# Reshaping a Nanobody Surface against a Bacterial Cold-Shock Protein

The target is a cold-shock protein from Bradyrhizobium, possibly a single domain of it: MATGIVKWFNATKGFGFIQPDDGGQDVFVHISAVERASLSGLAEGQKVSYEVQVDQKRGKSSAENLRV

The binder is a nanobody of 125 residues, and this is the starting design: QVQLVETGGGLVQAGGSLRLSCAASGRSFSDYIMAWFRQAPGTEREFVALILDDGDAYYADSVKGRFVISRDNDKNMAYLQMNSLKSEDTAIYYCGAISYEDRWGALNYRSYEYWGQGTQVTVSS

Computed backbone of the complex, before any changes:
Amino acid sequence: MATGIVKWFNATKGFGFIQPDDGGQDVFVHISAVERASLSGLAEGQKVSYEVQVDQKRGKSSAENLRV
Amino acid sequence: QVQLVETGGGLVQAGGSLRLSCAASGRSFSDYIMAWFRQAPGTEREFVALILDDGDAYYADSVKGRFVISRDNDKNMAYLQMNSLKSEDTAIYYCGAISYEDRWGALNYRSYEYWGQGTQVTVSS
Repeated sequence: MATGIVKWFNATKGFGFIQPDDGGQDVFVHISAVERASLSGLAEGQKVSYEVQVDQKRGKSSAENLRV
Repeated sequence: QVQLVETGGGLVQAGGSLRLSCAASGRSFSDYIMAWFRQAPGTEREFVALILDDGDAYYADSVKGRFVISRDNDKNMAYLQMNSLKSEDTAIYYCGAISYEDRWGALNYRSYEYWGQGTQVTVSS
């Protein structure tokens, strides 16, 4: 479980970035993860809890299991 | 295929402004997220700013409020207006393009498919 702040979210393009509270590279978030959390969207500056899911095959990572 | 050429670099005094241009050749310019990265000696390429095909933009914290990224899809151009320049902005600036399908990696220089040759920006006191 990680925590961070939404830095930017574009609902029309369906993605955004979360700044981790403990530093490191910003985390990609897809709108499908927002929808799965039953959220209407994310706003810049919004605090979120999340889990980082890694696609080891492609080297991708993204935020999942969002809670606000 | 996309080929990118940066122009507009140079020597500028601290507090000054500079505008970089990135000319793209290729038919699918609007299919790409365009970005600027920079590299100072002894460091990795660092994300500066990106701009989507619809003009929405995202900035690194270090440049937010000072730099403005823009694009002209009709002219296949991307631009970086750099204001209030500081000595720590000294770097080689690179224009990059990444497809929308690869947007998960838009902040990671290793994910970019196309790069220009770079243009030097030097900020003196």

Residues in both chains are numbered sequentially along the sequences shown, not by an antibody numbering scheme.

Cold-shock proteins are small β-barrels that bind single-stranded nucleic acids, largely through exposed aromatic residues. The site used here has that character. Target strands present W8, F15, F17, F28 and H30 alongside K7, N10, G59, K60 and S61, while target loops add K13, Q25, D26, E44 and R58. It is a greasy, aromatic surface with a positively charged rim and a few acidic spots.

The starting nanobody meets it mainly with two loops. In CDR2, L52 packs on target W8, K13 and F15, D53 forms a salt bridge with target K13, and Y58 reaches target K7, W8, F17 and D26. In CDR3, Y100 sits at target K13, R103 and W104 cover the target's F28 region, and L107 lies against target F17 and D26. Framework residues D61 and K64 add salt bridges to target K7 and E44.

Both the structures and the binding changes described here come from a computational model that scores predicted interfaces; nothing was measured. Each mutant is compared with the incumbent, the best design so far, and replaces it only if predicted to be better.

## 1. Y58W

Evaluated Y58W. This mutant is predicted to bind more weakly than the incumbent, which stays as it is. Y58, in CDR2, hydrogen-bonds to target K7 and D26 and packs on target K7, W8 and F17. The model does not place W58 reliably, so its contacts cannot explain the result. One possibility is that the larger indole is too bulky for a space that tyrosine fills well.

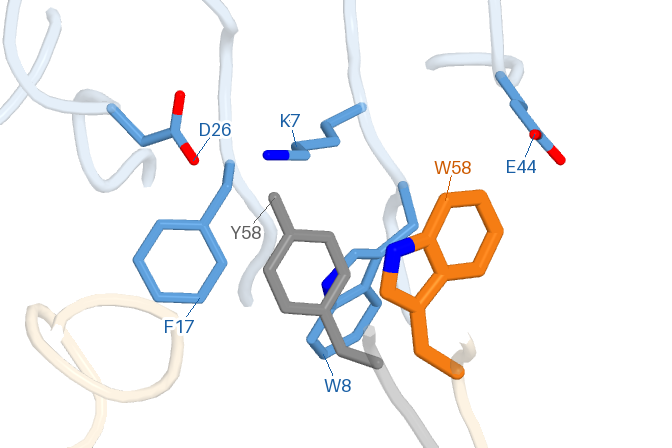
Close-up of Y58W with target residues K7, W8, F17, D26 and E44; the old side chain is gray, the new one orange and the target's residues blue. Each close-up shows one of several predicted models, with close polar atoms joined by dashes; some don't hold up in repeat predictions, and the text doesn't count them.

## 2. Y32H

The short version for Y32H: likely no change in binding, and the incumbent is kept. Y32 belongs to CDR1 and makes no lasting contact with the target in the model. Histidine makes none either. Exchanging one side chain for another probably matters little where neither meets the target.

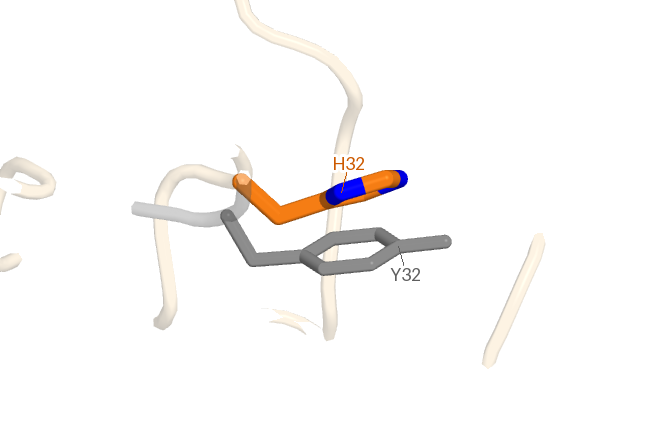
Close-up of Y32H, with no target residue close enough to be drawn.

## 3. L107V

In comparison to the incumbent, the mutant carrying L107V shows no real change in predicted affinity for the target, so L107 remains. This CDR3 leucine packs on target F17 and D26. The shorter valine still covers F17 but no longer reaches D26, while the neighboring binder residue N108 comes to rest on target Q25. Valine is also hydrophobic, which may be enough to preserve the contact with F17.

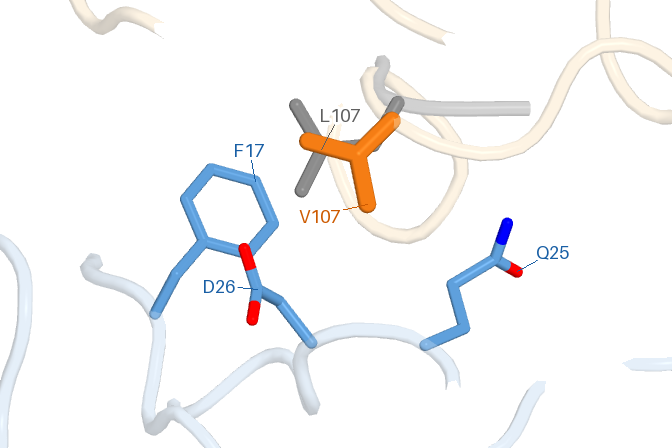
Close-up of L107V with target residues F17, Q25 and D26.

## 4. Y58Q

In the Y58Q mutant, recognition of the target is predicted to be about equal to that of the incumbent, which is retained. Glutamine gives up the tyrosine's hydrogen bonds to target K7 and D26 and keeps only its packing on target W8. Elsewhere in the binder, the backbone hydrogen bond from A57 to target W8 disappears, as do D61's links to target K7 and Q19. The contacts alone would suggest a loss, so they do not explain this result. Glutamine is at least smaller than tryptophan, and so less likely to crowd the site.

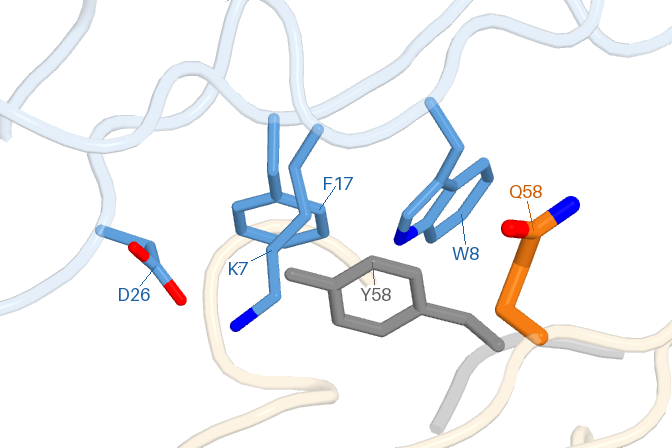
Close-up of Y58Q with target residues K7, W8, F17 and D26.

## 5. W104Q

The W104Q mutation seems to do nothing to predicted binding, and the incumbent stands. W104 is a CDR3 residue whose broad ring lies over target F28, G59 and K60. Glutamine still touches F28 and K60, and its side chain gains a hydrogen bond to the backbone of target S61. That new polar contact may offset the lost aromatic surface.

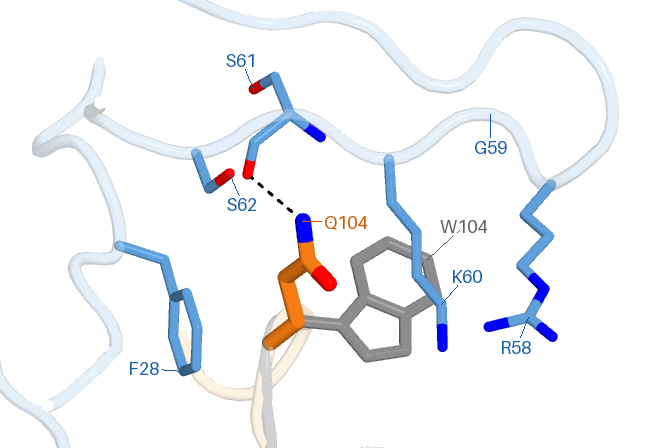
Close-up of W104Q with target residues F28, R58, G59, K60, S61 and S62.

## 6. Y59E

According to the prediction, Y59E makes the binder no better or worse at holding the target, and the incumbent continues unchanged. Y59 lies at the end of CDR2, where it only grazes target K7. Glutamate has no lasting contact at all, and W104 of the binder loses its packing on target G59. A residue this marginal probably has little to lose.

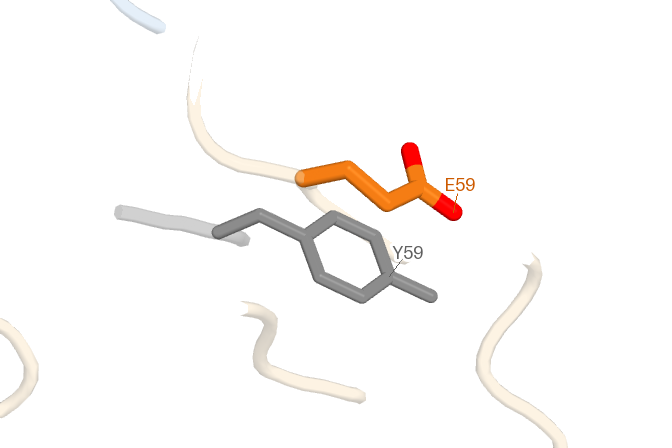
Close-up of Y59E, with no target residue close enough to be drawn.

## 7. L52A

Evaluated L52A. This mutant is expected to bind more weakly than the incumbent, so the leucine is kept. L52, in CDR2, packs on target W8, K13 and F15. Alanine is left with no more than a slight touch on target N10. Binder residue I33 moves onto F15 and D54 hydrogen-bonds to N10, but these gains do not make up the difference. The likely cause is lost hydrophobic surface.

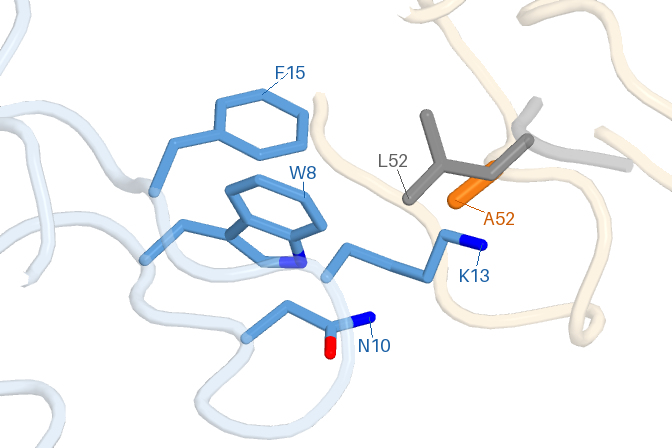
Close-up of L52A with target residues W8, N10, K13 and F15.

## 8. R103F

The short version for R103F: likely worse binding, with the incumbent left in place. R103, in CDR3, packs on target F15 and F28 and hydrogen-bonds to target H30. Phenylalanine packs on all three, so contact is not what is missing. L52 also gains packing on N10, although Y100 loses its hydrogen bond to the backbone of K13 and W104 its packing on G59. A plausible reading is that an aromatic ring cannot replace the arginine's charge and hydrogen-bonding ability.

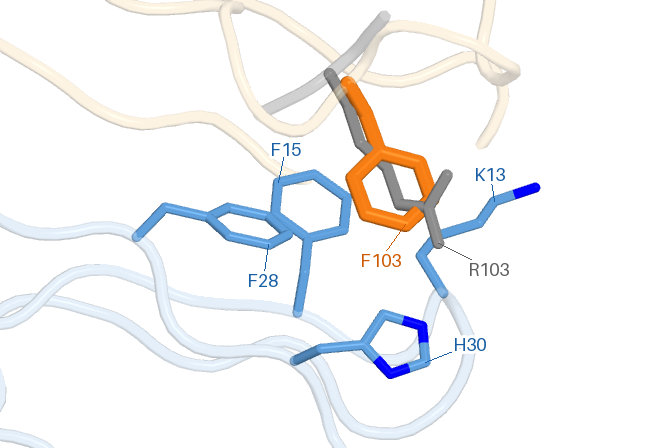
Close-up of R103F with target residues K13, F15, F28 and H30.

## 9. D53G

In comparison to the incumbent, the mutant carrying D53G shows a loss of predicted affinity for the target, and it is not carried forward. D53, in CDR2, forms a salt bridge with target K13. Glycine has no side chain to do so. Nearby, D56 stops packing on target W8, A57 loses its backbone hydrogen bond to W8, and Y58 no longer packs on F17. The missing negative charge opposite a lysine is the simplest explanation.

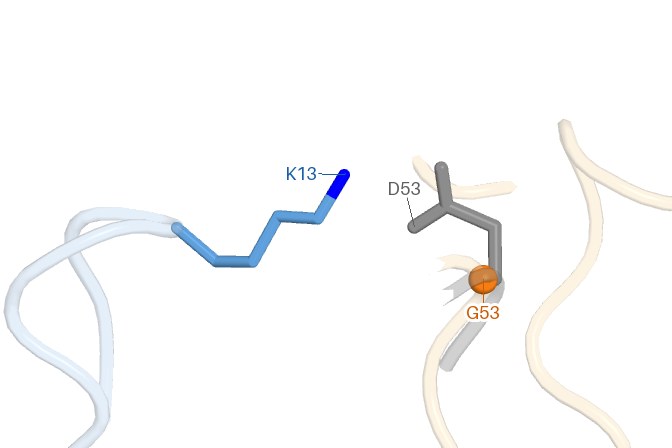
Close-up of D53G with target residue K13.

## 10. L107Y

In the L107Y mutant, recognition of the target is predicted to be greatly improved over the incumbent, and this mutant takes its place. Where L107 packs on target F17 and D26, Y107 packs on K7, W8, F17 and D26 and adds a hydrogen bond to W8. Binder Y58 also gains a hydrogen bond to target N10. There is a cost in CDR2: L52 gives up its packing on W8 and K13, and D56 its packing on W8. The larger ring, with its polar hydroxyl, plausibly suits this mixed aromatic and charged patch better than a small aliphatic side chain.

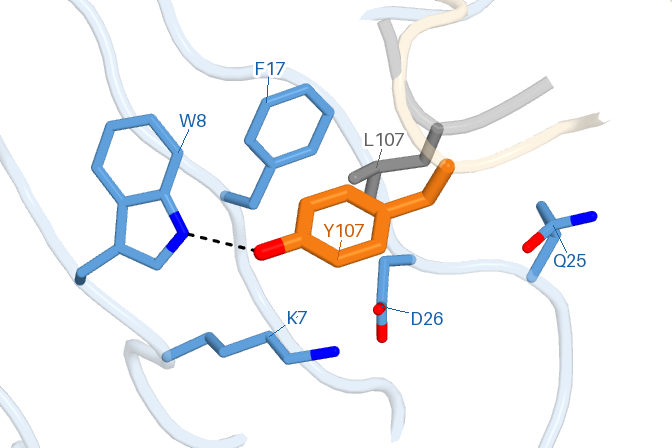
Close-up of L107Y with target residues K7, W8, F17, Q25 and D26.

## 11. D53E

The D53E mutation, made on the incumbent that now carries L107Y, seems to do nothing to predicted binding, so D53 stays. Glutamate is longer than aspartate by one methylene group but has the same negative charge, and it keeps the salt bridge with target K13. Preserving the charge is probably what matters here.

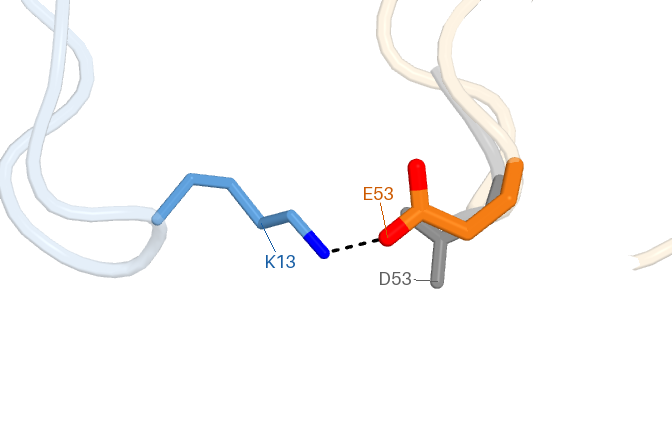
Close-up of D53E with target residue K13.

## 12. R103D

According to the prediction, R103D makes the binder far worse at holding the target, and the incumbent is kept. In this incumbent R103 packs on target F15 and F28, and D103 still does. Around it, L52 loses its packing on F15, Y58 its hydrogen bond to N10, and Y100 its hydrogen bond to the backbone of K13. Replacing a positive charge with a negative one is the probable source of the trouble.

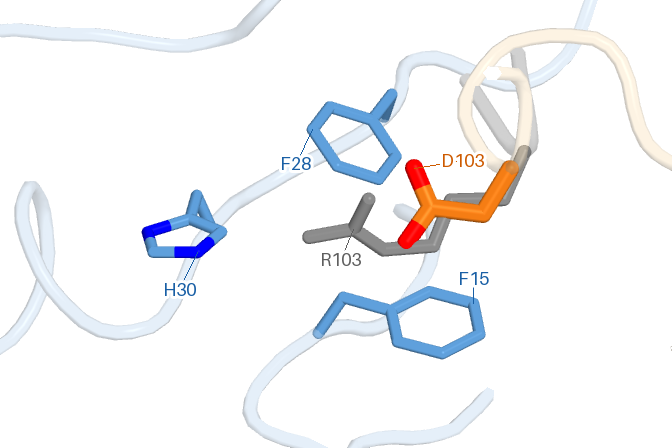
Close-up of R103D with target residues F15, F28 and H30.

## 13. L52P

Evaluated L52P. This mutant is predicted to bind far more weakly than the incumbent, which remains. L52 now rests on target F15 alone, and proline makes no lasting contact there. Y58 also loses its hydrogen bond to target N10. Besides removing the leucine's packing, proline restricts the backbone, which may disturb the loop.

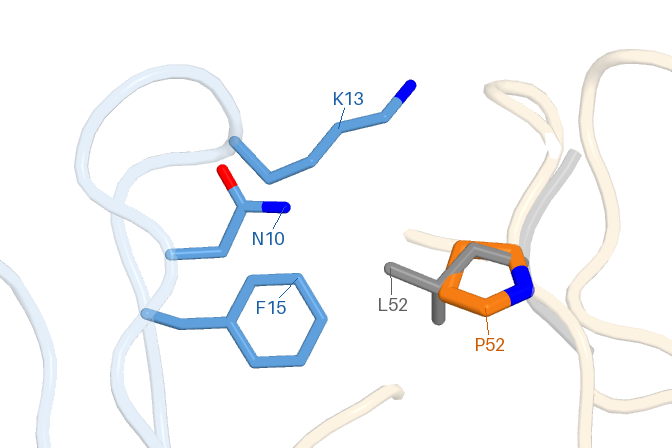
Close-up of L52P with target residues N10, K13 and F15.

## 14. Y100S

The short version for Y100S: likely worse binding, and Y100 is retained. This CDR3 tyrosine packs on target K13 and F15, and its side chain hydrogen-bonds to the backbone of K13. Serine keeps a hydroxyl but has no lasting contact with the target. L52 regains packing on K13, without rescuing the prediction. The loss of the aromatic ring is the likely reason.

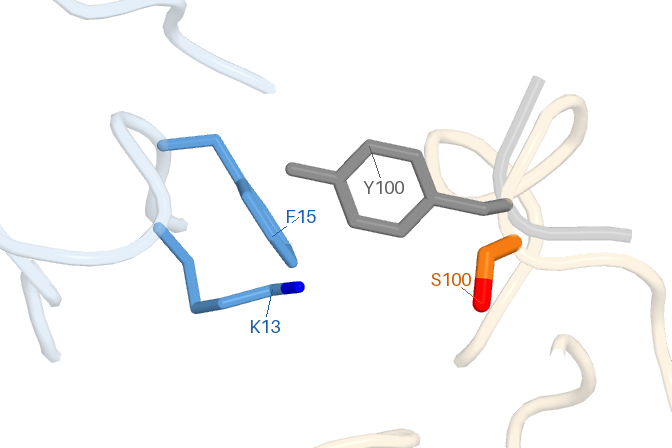
Close-up of Y100S with target residues K13 and F15.

## 15. Y100F

In comparison to the incumbent, the mutant carrying Y100F shows a gain in predicted affinity for the target, and it becomes the new incumbent, with L107Y still in place. Phenylalanine keeps the packing on target K13 and F15 but gives up the hydrogen bond to the K13 backbone. The ring thus appears to matter more than the hydroxyl, perhaps because a nonpolar side chain pays less to leave water.

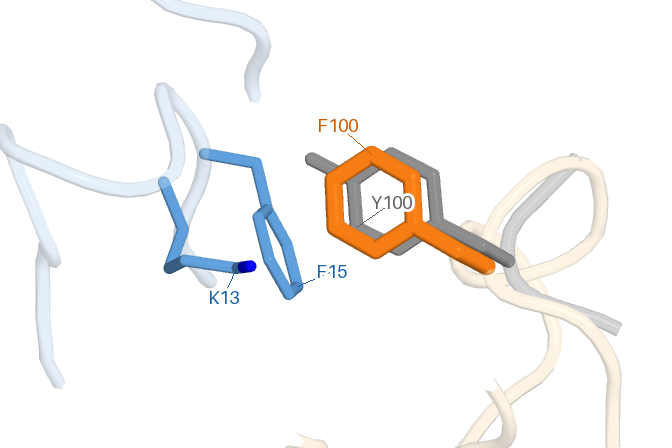
Close-up of Y100F with target residues K13 and F15.

## 16. R103F

In the R103F mutant, now tested beside L107Y and Y100F, recognition of the target is predicted to be far poorer than in the incumbent, so R103 stays. The arginine packs on target F15 and F28. This time the phenylalanine has no reliably modelled position, so the contacts cannot show what goes wrong. Loss of the positive charge remains a reasonable suspicion.

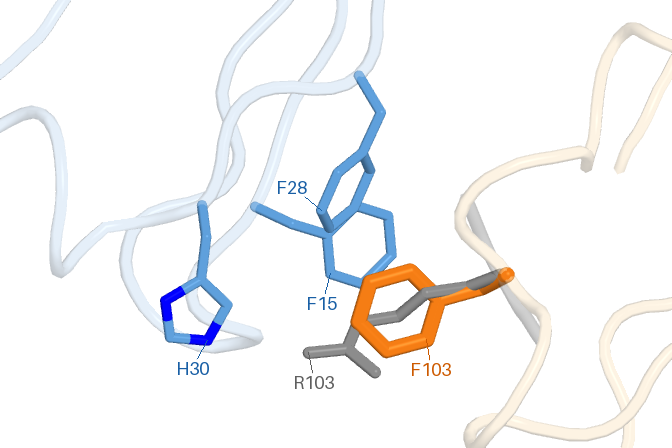
Close-up of R103F with target residues F15, F28 and H30.

## 17. L52P

The L52P mutation, also repeated on the incumbent with L107Y and Y100F, seems to hurt predicted binding badly and is not adopted. As before, leucine's packing on target F15 is lost and proline finds no lasting contact. F100 of the binder also stops packing on target K13. Lost hydrophobic contact and a stiffer backbone could both contribute.

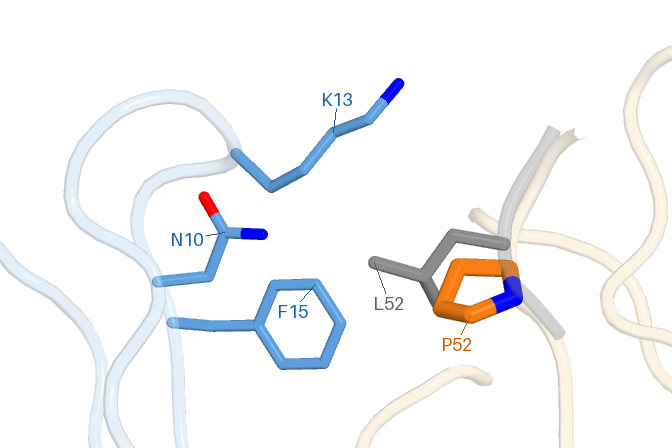
Close-up of L52P with target residues N10, K13 and F15.

## The final design

The best design carries two mutations, L107Y and Y100F, and is predicted to bind far better than the start: QVQLVETGGGLVQAGGSLRLSCAASGRSFSDYIMAWFRQAPGTEREFVALILDDGDAYYADSVKGRFVISRDNDKNMAYLQMNSLKSEDTAIYYCGAISFEDRWGAYNYRSYEYWGQGTQVTVSS

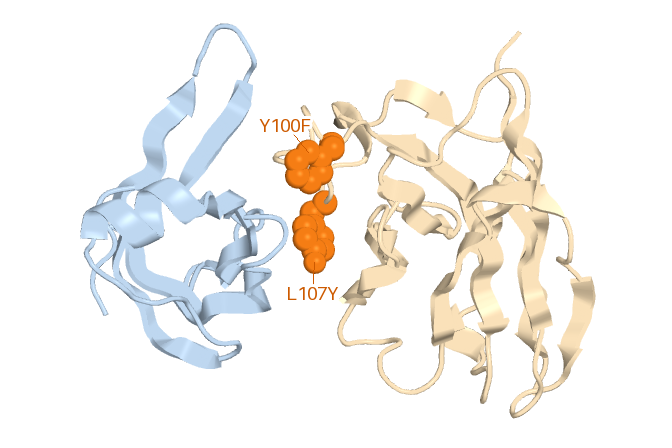
The whole final complex, with the target pale blue, the binder pale orange and the side chains that differ from the start shown as orange spheres.

In its confidently modelled interface, Y107 covers target K7, W8, F17 and D26 and hydrogen-bonds to W8, while F100 packs on K13 and F15. R103 and W104 cover the F28 side of the site. L52 rests on F15, D53 holds K13, and D56 and Y58 hydrogen-bond to N10. Salt bridges from D102 to target R58 and from K64 to target E44 complete the edge.

## What this target wants from a binder

The predictions favor a binder that lays aromatic side chains over the target's own aromatic strands and places charges to match its rim. Position 107 is the clearest case: valine does as well as leucine, but tyrosine, larger and able to hydrogen-bond, does far better against K7, W8, F17 and D26. Position 100 favors an aromatic ring over K13 and F15. Phenylalanine is preferred to tyrosine, and serine is to be avoided.

Position 52 favors a leucine. Alanine weakens predicted binding, and proline weakens it severely in both backgrounds tried. Position 53 favors a negative charge facing target K13, with aspartate and glutamate about equal and glycine worse. Position 103 favors arginine. Phenylalanine and aspartate both do worse even when they keep packing on F15 and F28, which points to the positive charge, though the contacts do not prove it.

Other positions are more tolerant. At 58, glutamine matches tyrosine while tryptophan does worse, so excess bulk is the thing to be wary of. At 104, glutamine holds up as well as tryptophan. Positions 32 and 59, with little or no contact, offer little leverage through the single changes tried. The broader lesson is that counting contacts is not enough: Y100F loses a hydrogen bond and is still predicted to improve, while R103F can gain packing and still be predicted to fail.